# Side-chain replacements in a minibinder for an acyl-CoA thioesterase

The target is an acyl-CoA thioesterase from an Armatimonadota bacterium.

Target sequence: MRVYRLDLTVPDEAVDENAHVNNVEYIRWMEEAARAHAAHQGSTAAAQAIGATWYARAIRVEYLRPAFAGEHLAILTWVADFHKVRSLRRYRIFRVTDGVLLAEGETDWVFVDAATGRPRSIPPEVTRLFEVVPEDEAPQSLAGVAPARSL

Starting minibinder sequence: DSEILEMLEEDKEMVIDLGEKYDDDDEIYEIIEHIHVILGHAEKMLKEGDEEKFRKYAKELIEVVKEILEKVPDNEDFKEILKQFEEILQ

This is the structural model for those sequences.
């Protein structure tokens, strides 16, 4: 899957005292979507087979609109780039009922040796499991993106 | 400590620029990325108040910076990072 879609209904425990989804929950859902995409593509198993893993060096999130308990959300995620030891992953989070973009995010991943933590070049058997989505092809909406998993 | 956190932020920016400078040398680039990873670990430990682990990462950083200075001995940015962390640990 070039673009992975994870659907969820906002649980009551995800909202704070202001009835808004807690900002940390967006990061949790982004990580769940990234993990699900990597597992679906076989990337997690491929990295483990060569004694490697992924380290999240940086996470950035822009919070555009609030979300509330009981709302149906869709997290879209895709690989935007591979460069030597790094992979850039992007995210967009939509409310399904009205298609409104709620948040955007990115994770800067580093491919590392699992035993030593040293960065290493990402081999073709890992990079070929994904189709990179350049910025001008990034999904702007849910149109044509079917759910792959629901929480 | 806000002064050390500011230094770490500046060092991470410098390391990004260094990665761009040495993008055509895979060996040097990988060591630069290792420095960046260690800076991130050190920053996390400092924010959590774990001084023992911060000092562990600072020592690890010094060793990796010495490694890269064997390959690029005239690089003033790596020399400055080395000086900063040696001073912190003295």
């Amino acid at each position: 899957m070039r673009v992975y879609r994870l659907d969820l209904t906002v649980p009551d425990e995800a909202v704070d005292e202001n009835a808004h989804v807690n900002n940390v929950e967006y990061i949790r859902w982004m990580e769940e979507a990234a993990r699900a995409h990597a597992a679906h593509q076989g990337s997690t198993a491929a990295a483990q087979a060569i004694g490697a893993t992924w380290y999240a060096r940086a996470i950035r999130v822009e919070y555009l609109r609030p979300a509330f308990a009981g709302e149906h959300l869709a997290i879209l995620t895709w690989v935007a780039d591979f460069h030597k030891v790094r992979s850039l992953r992007r995210y967009r989070i939509f409310r399904v009922t009205d298609g409104v973009l709620l948040a955007e995010g990115e994770t800067d991943w580093v491919f590392v040796d699992a035993a030593t933590g040293r960065p290493r070049s990402i081999p073709p058997e890992v990079t070929r499991l994904f189709e990179v989505v350049p910025e001008d092809e990034a999904p702007q909406s849910l149109a044509g993106v079917a759910p792959a998993r629901s929480l | 400590d806000s002064e050390i956190l500011e230094m770490l932020e500046e060092d991470k920016e410098m390391v990004i620029d260094l990665g761009e400078k040495y993008d055509d040398d895979d060996e040097i680039y990988e060591i630069i990325e290792h420095i960046h990873v260690i800076l991130g670990h050190a920053e996390k430990m400092l924010k959590e108040g774990d001084e023992e682990k911060f000092r562990k990462y600072a020592k690890e950083l010094i060793e990796v910076v010495k490694e890269i200075l064997e390959k690029v001995p005239d690089n003033e940015d790596f020399k400055e990072i080395l000086k900063q962390f040696e001073e912190i640990l003295q």

All structures and binding effects described here are predicted, and none has been measured.

## H36Y

The H36Y mutant's predicted interaction loses much of its strength against the running best, at present the starting design. Binder H36, in helix 2, lies against target R57 and hydrogen bonds to it. With tyrosine there, no reliable bound arrangement emerges. The larger ring may disturb a hydrogen bond that this design relies on.

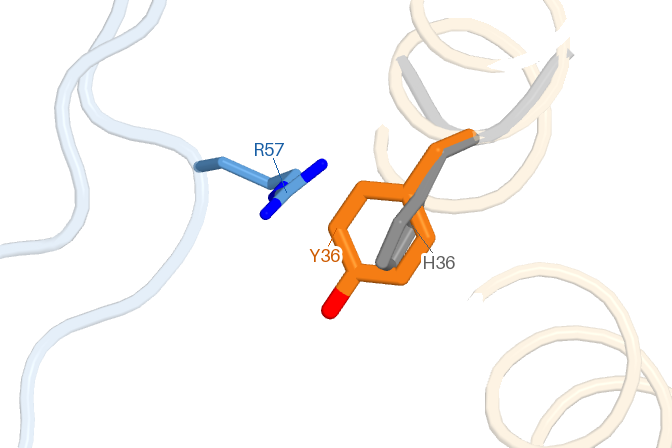
H36Y overlaid on the earlier pose beside target R57, with the old side chain gray, the new one orange and the target blue. Each close-up shows one of several predicted models, with close polar atoms joined by dashes; the text follows the consensus of the predictions, so the two can differ.

## E33Q

Under E33Q, predicted binding is far worse. Binder E33, in helix 2, forms salt bridges with target R57 and R86 and rests against V85, R86 and P119. Glutamine has a similar shape but no charge, and the mutant cannot be placed with confidence. The starting design probably needs negative charge near these arginines.

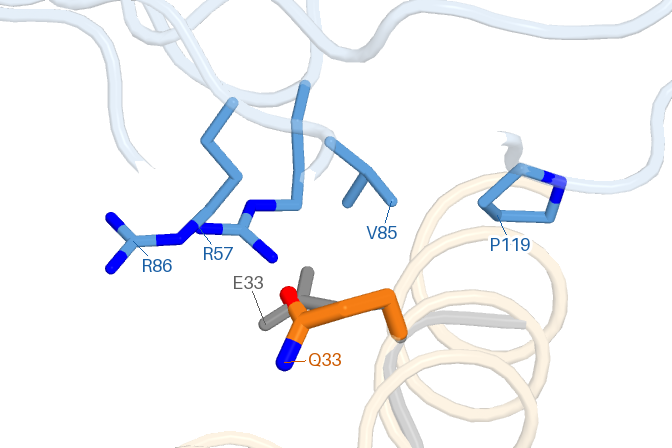
E33Q overlaid on the earlier pose, with target R57, V85, R86 and P119.

## I16D

I16D comes out stronger than the running best in the prediction. Binder I16, in helix 1, has no consistent contact with the target, whereas aspartate makes a salt bridge to target R57. This new charge pair appears to outweigh the loss of a hydrogen bond between binder Y29 and target R86. I16D is carried forward.

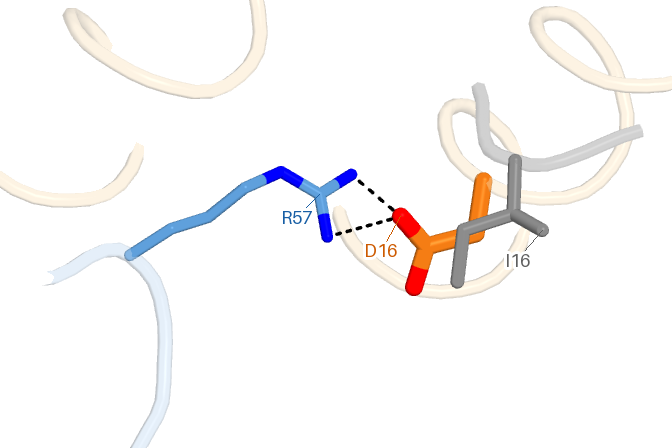
I16D with target R57.

## Y29A

Carrying Y29A, the binder forms a modelled interaction far weaker than that of the running best. Binder Y29, in helix 2, covers target H83 and K84, while alanine reaches only K84. Binder E33 gains packing against target R57 and V110, but this apparently cannot make up for the missing aromatic surface.

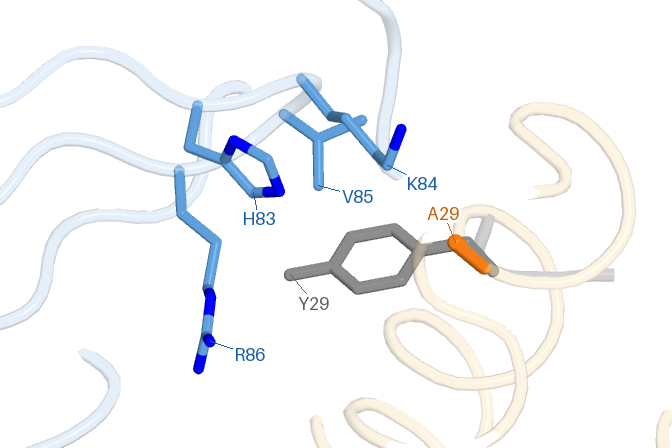
Y29A with target H83, K84, V85 and R86.

## D16E/Y29R/G40A

What D16E/Y29R/G40A does is sharply reduce predicted binding. It lengthens the acid paired with target R57, replaces the ring on target H83 and K84, and adds a methyl group where helix 2 grazes target Y55. No dependable pose results. An arginine facing a positively charged patch is a plausible problem, although the three effects cannot be separated.

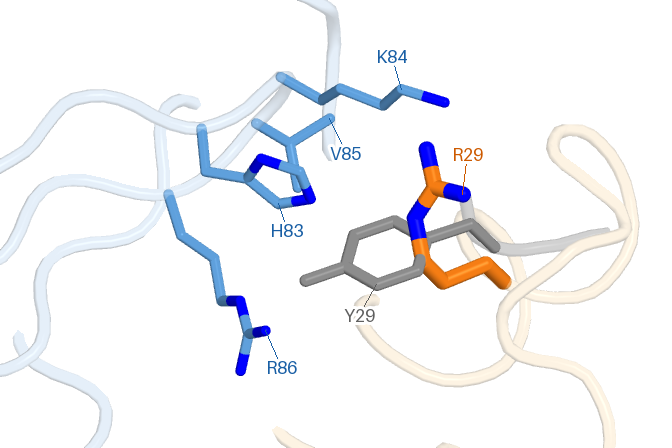
Y29R with target H83, K84, V85 and R86.

## D16Y/Y29N/E30R

The computed interaction of D16Y/Y29N/E30R loses a great deal of strength against the running best. The binder gives up the acid that pairs with target R57 and the ring that covers target H83 and K84. It also reverses the charge at position 30, which skirts target V85, P119 and S121. Its placement becomes uncertain, perhaps because both packing and charge attraction suffer.

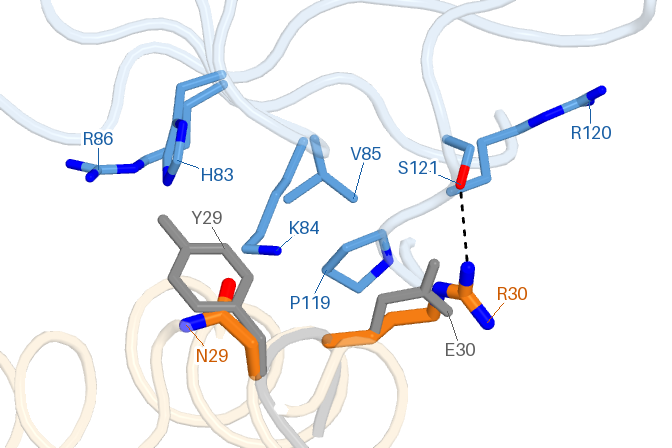
E30R and Y29N with target H83 to R86 and P119 to S121.

## D16E/V37A/H41Y

Under D16E/V37A/H41Y, binding is expected to be worse. Binder E16 still touches target R57 but lacks the salt bridge, so keeping a charge does not guarantee keeping its geometry. In helix 2, A37 touches target P119 where valine met Y55 and V110. Binder Y41 stays on target Y55 and adds packing and a backbone hydrogen bond at G117. The losses seem to outweigh these additions.

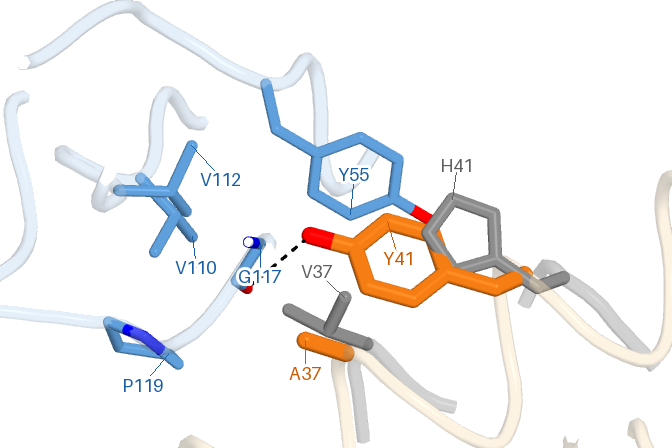
V37A and H41Y with target Y55, V110, V112, G117 and P119.

## H34M

Set against the running best, H34M is predicted to be weaker. At this helix 2 position, histidine and methionine both lie against target R118 and P119, so the contacts do not explain the difference. A flat, rigid ring may suit that surface better than a flexible chain.

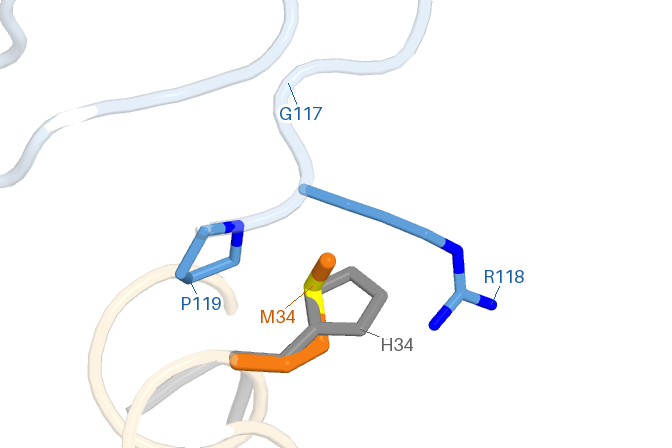
H34M with target G117, R118 and P119.

## D23E/Y29H

With D23E/Y29H, the binder's modelled interaction is weaker than that of the running best. In a binder loop, E23 preserves aspartate's hydrogen bond to target H83 and the backbone hydrogen bond with K84. Binder H29 keeps target K84 but loses H83, as alanine did. The smaller ring is the likelier cause, though it is not tested alone.

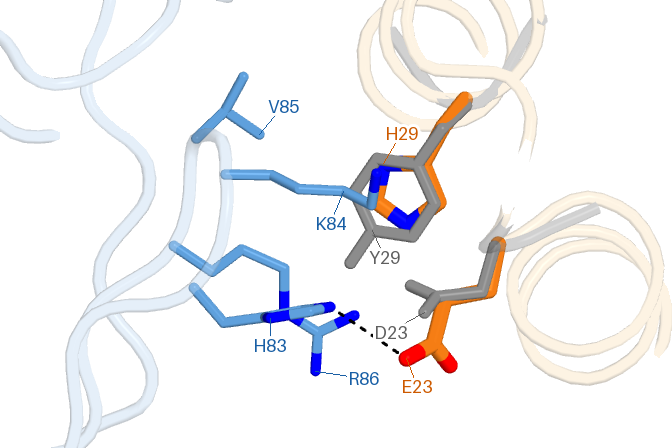
D23E and Y29H with target H83, K84, V85 and R86.

## L8I/H36Y

The effect of L8I/H36Y is to boost predicted binding. Binder position 8, in helix 1, has no lasting target contact with either side chain. Binder Y36 lies against target R57 without histidine's hydrogen bond.

H36Y alone was very damaging in the starting design. Now that binder D16 holds R57, the hydrogen bond may be dispensable and a broad ring useful, although an indirect effect of L8I cannot be excluded. Both replacements join the running best.

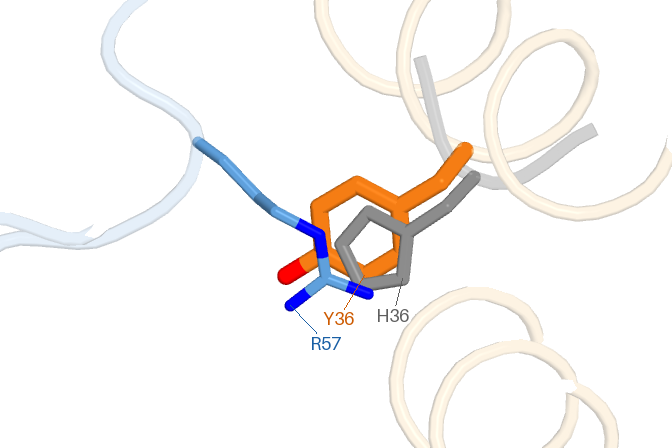
H36Y with target R57.

## D26E/E33Q/H34F/Y36E

The predicted interaction of D26E/E33Q/H34F/Y36E loses strength against the running best. Binder position 26, early in helix 2, trades its salt bridge with target K84 for a hydrogen bond to S121. The salt bridges to target R57 and R86 move from binder position 33 to E36, while Q33 hydrogen bonds to R86.

Binder F34 adds contact with target G117, but binder E30 and V37 lose their packing on target V85 and V110, respectively. Pairing both arginines is apparently not enough to offset the other changes.

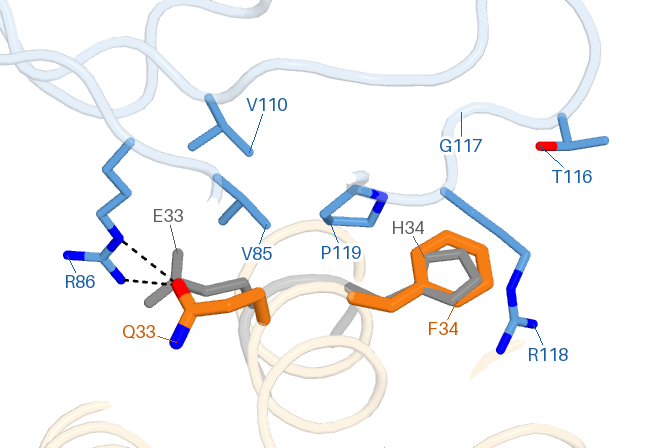
E33Q and H34F with target V85, R86, V110 and T116 to P119.

## D1S/E33Q/V37I/H41Q

Under D1S/E33Q/V37I/H41Q, computed binding is better. Binder Q33 gives up both salt bridges but hydrogen bonds to target R57 and stays against V85, R86 and P119. Binder I37 puts a larger hydrophobic group on target Y55 and V110, Q41 now only brushes Y55, and position 1 remains without a steady contact. Binder Y29 also extends its packing to target V85 and R86.

E33Q alone was very costly earlier. The charge now supplied by binder D16, or fuller packing, may make it acceptable. No single replacement can take the credit, and all four are carried forward.

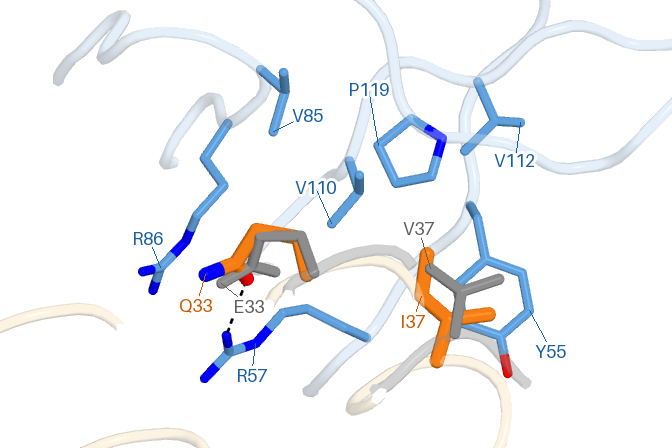
E33Q and V37I with target Y55, R57, V85, R86, V110, V112 and P119.

## D23A/E30L/Q33I/H34F

D23A/E30L/Q33I/H34F is far weaker than the running best in the prediction. Binder A23 retains the backbone hydrogen bond with target K84 but loses the bond to H83. Binder I33 meets target V110 and P119, abandoning R57, V85 and R86, and binder Y29 also loses V85 and R86.

Binder L30 exchanges a hydrogen bond to target S121 for contact with P119, binder F34 adds target G117, and binder Y36 gains a hydrogen bond to target R57. Taken together, extra hydrophobic surface seems a poor substitute for the lost polar contacts.

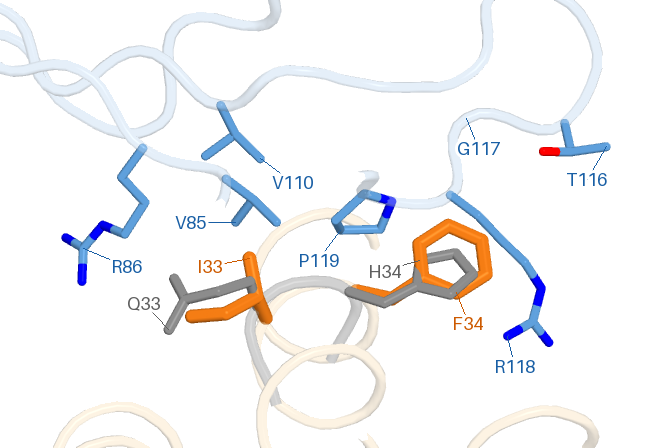
Q33I and H34F with target V85, R86, V110 and T116 to P119.

## E30A/I68A

Carrying E30A/I68A, the binder is expected to interact far more weakly than the running best. Binder E30 had touched target V85 and hydrogen bonded to S121, while I68, in helix 3, had no regular target contact. The mutant has no convincing bound pose. Shortening I68 may undermine the binder's own helix packing, but this pair alone cannot show which replacement is responsible.

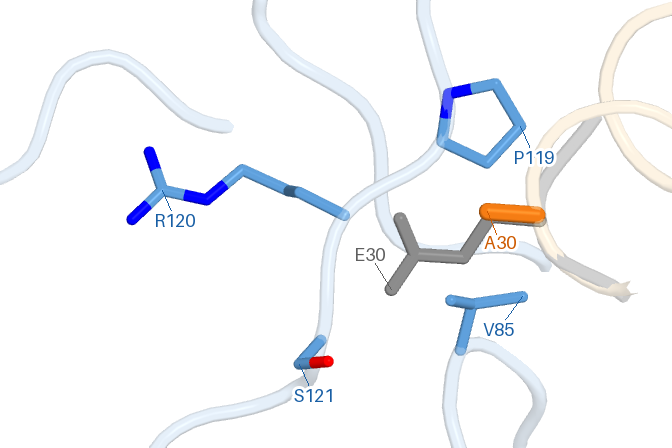
E30A overlaid on the earlier pose, with target V85, P119, R120 and S121.

## I31Y

What I31Y does is greatly reduce modelled binding. Binder I31 makes no persistent target contact, yet the mutant cannot be positioned reliably, so lost contacts offer no explanation. A bulky tyrosine might disturb the seating of helix 2, which carries most of the interface.

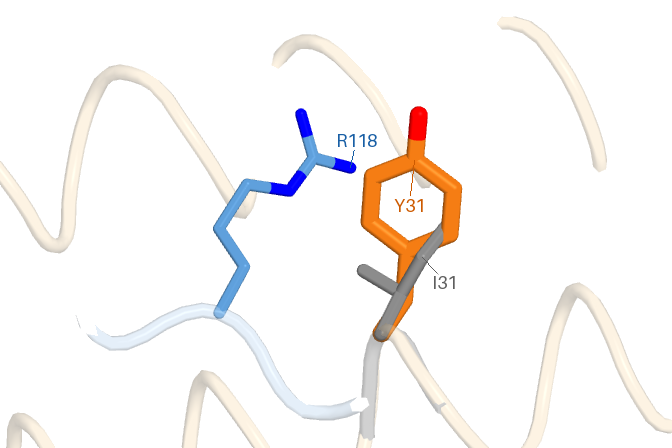
I31Y overlaid on the earlier pose, with target R118.

## E30A/I32T/Q90N

The predicted interaction of E30A/I32T/Q90N gains strength over the running best. Binder A30 loses the hydrogen bond to target S121 and only skims V85 and P119, while binder Y29 gains packing on target H83. Position 32 in helix 2 and position 90 at the binder's end have no steady target contact before or after.

The contacts do not clearly account for the gain. They do show that E30 can be spared here, which makes I68A the likelier culprit in E30A/I68A. All three replacements are kept.

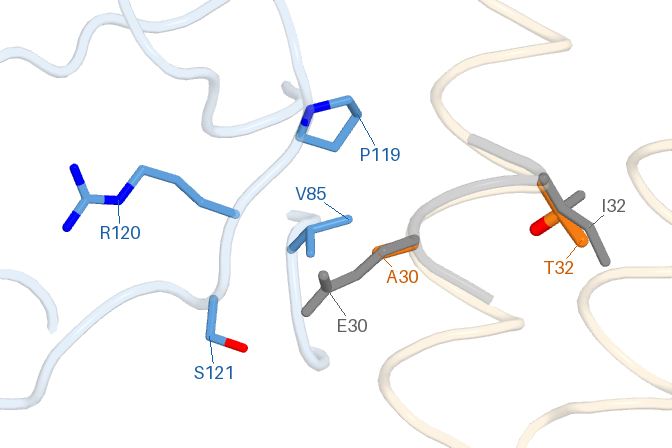
E30A and I32T with target V85, P119, R120 and S121.

## Y29N/A30R

Under Y29N/A30R, predicted binding is far worse. Binder Y29 now spans target H83 through R86 and hydrogen bonds to R86, a surface too broad for asparagine to cover. Arginine at position 30 adds bulk and positive charge near target V85 and P119, in an already basic region. Either change could explain why no trustworthy pose remains.

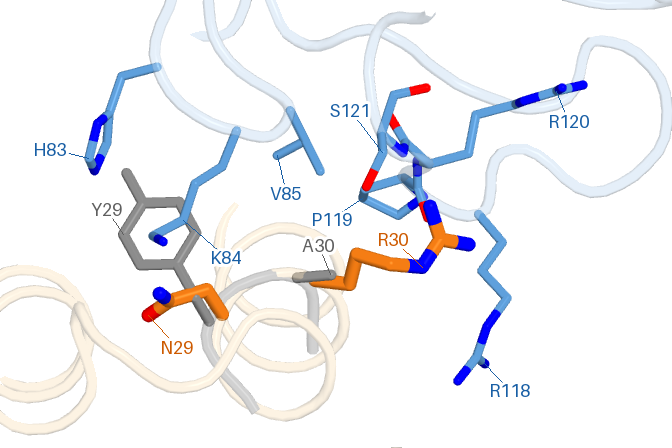
Y29N and A30R overlaid on the earlier pose, with target H83 to V85 and R118 to S121.

## Q33W

Compared with the running best, Q33W is computed to be far weaker. Binder Q33 hydrogen bonds to target R57 and fits against V85 and R86. With tryptophan, the complex has no well-defined arrangement. The large ring probably crowds this central position and cannot reproduce glutamine's hydrogen bond.

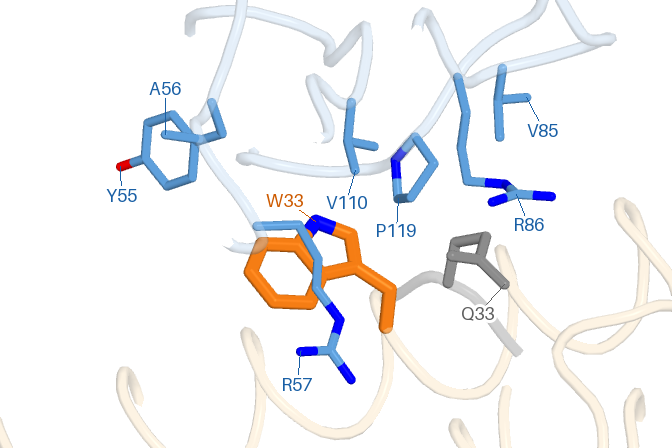
Q33W with target Y55, A56, R57, V85, R86, V110 and P119.

## The final design and what the target favors

The best design overall is the one reached with E30A/I32T/Q90N. It carries D1S/L8I/I16D/E30A/I32T/E33Q/H36Y/V37I/H41Q/Q90N and is predicted to bind far better than the starting design, with a confidently modelled interface.

Final sequence: SSEILEMIEEDKEMVDDLGEKYDDDDEIYAITQHIYIILGQAEKMLKEGDEEKFRKYAKELIEVVKEILEKVPDNEDFKEILKQFEEILN

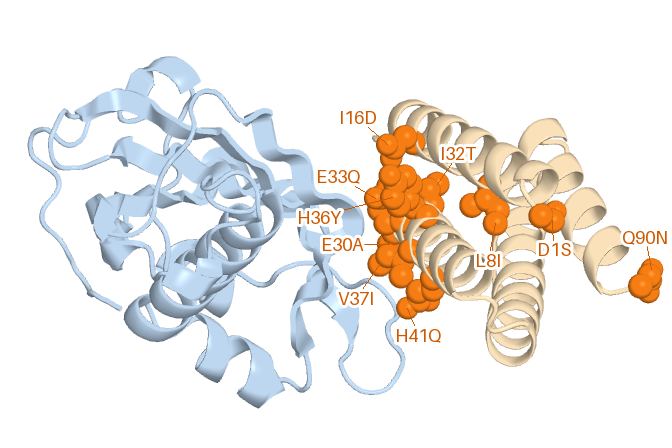
The final complex, with the target pale blue, the binder pale orange and the side chains that differ from the start as orange spheres.

The predictions favor a binder that meets this target's positive charges with well-placed acids. Binder D16 pairs with target R57, D26 with K84, and E67, which was never varied, with R118. Binder D23 adds hydrogen bonds to target H83 and K84.

Along helix 2, they favor tyrosine at position 29 across target H83 to R86, histidine at 34 against target R118 and P119, and a branched hydrophobic residue at 37 on target Y55 and V110. Position 33 suits a medium-sized polar side chain that reaches target R57. Glutamine there and tyrosine at 36 appear in improved designs only alongside D16 and other replacements, so neither is a safe choice in isolation.

The predictions discourage smaller or positively charged residues at binder position 29 and bulky or hydrophobic ones at 33. Arginine at 30 is also suspect, though it was tried only in combinations. Finally, they favor keeping binder I31 and I68, which make no steady target contact but may support the helices that do.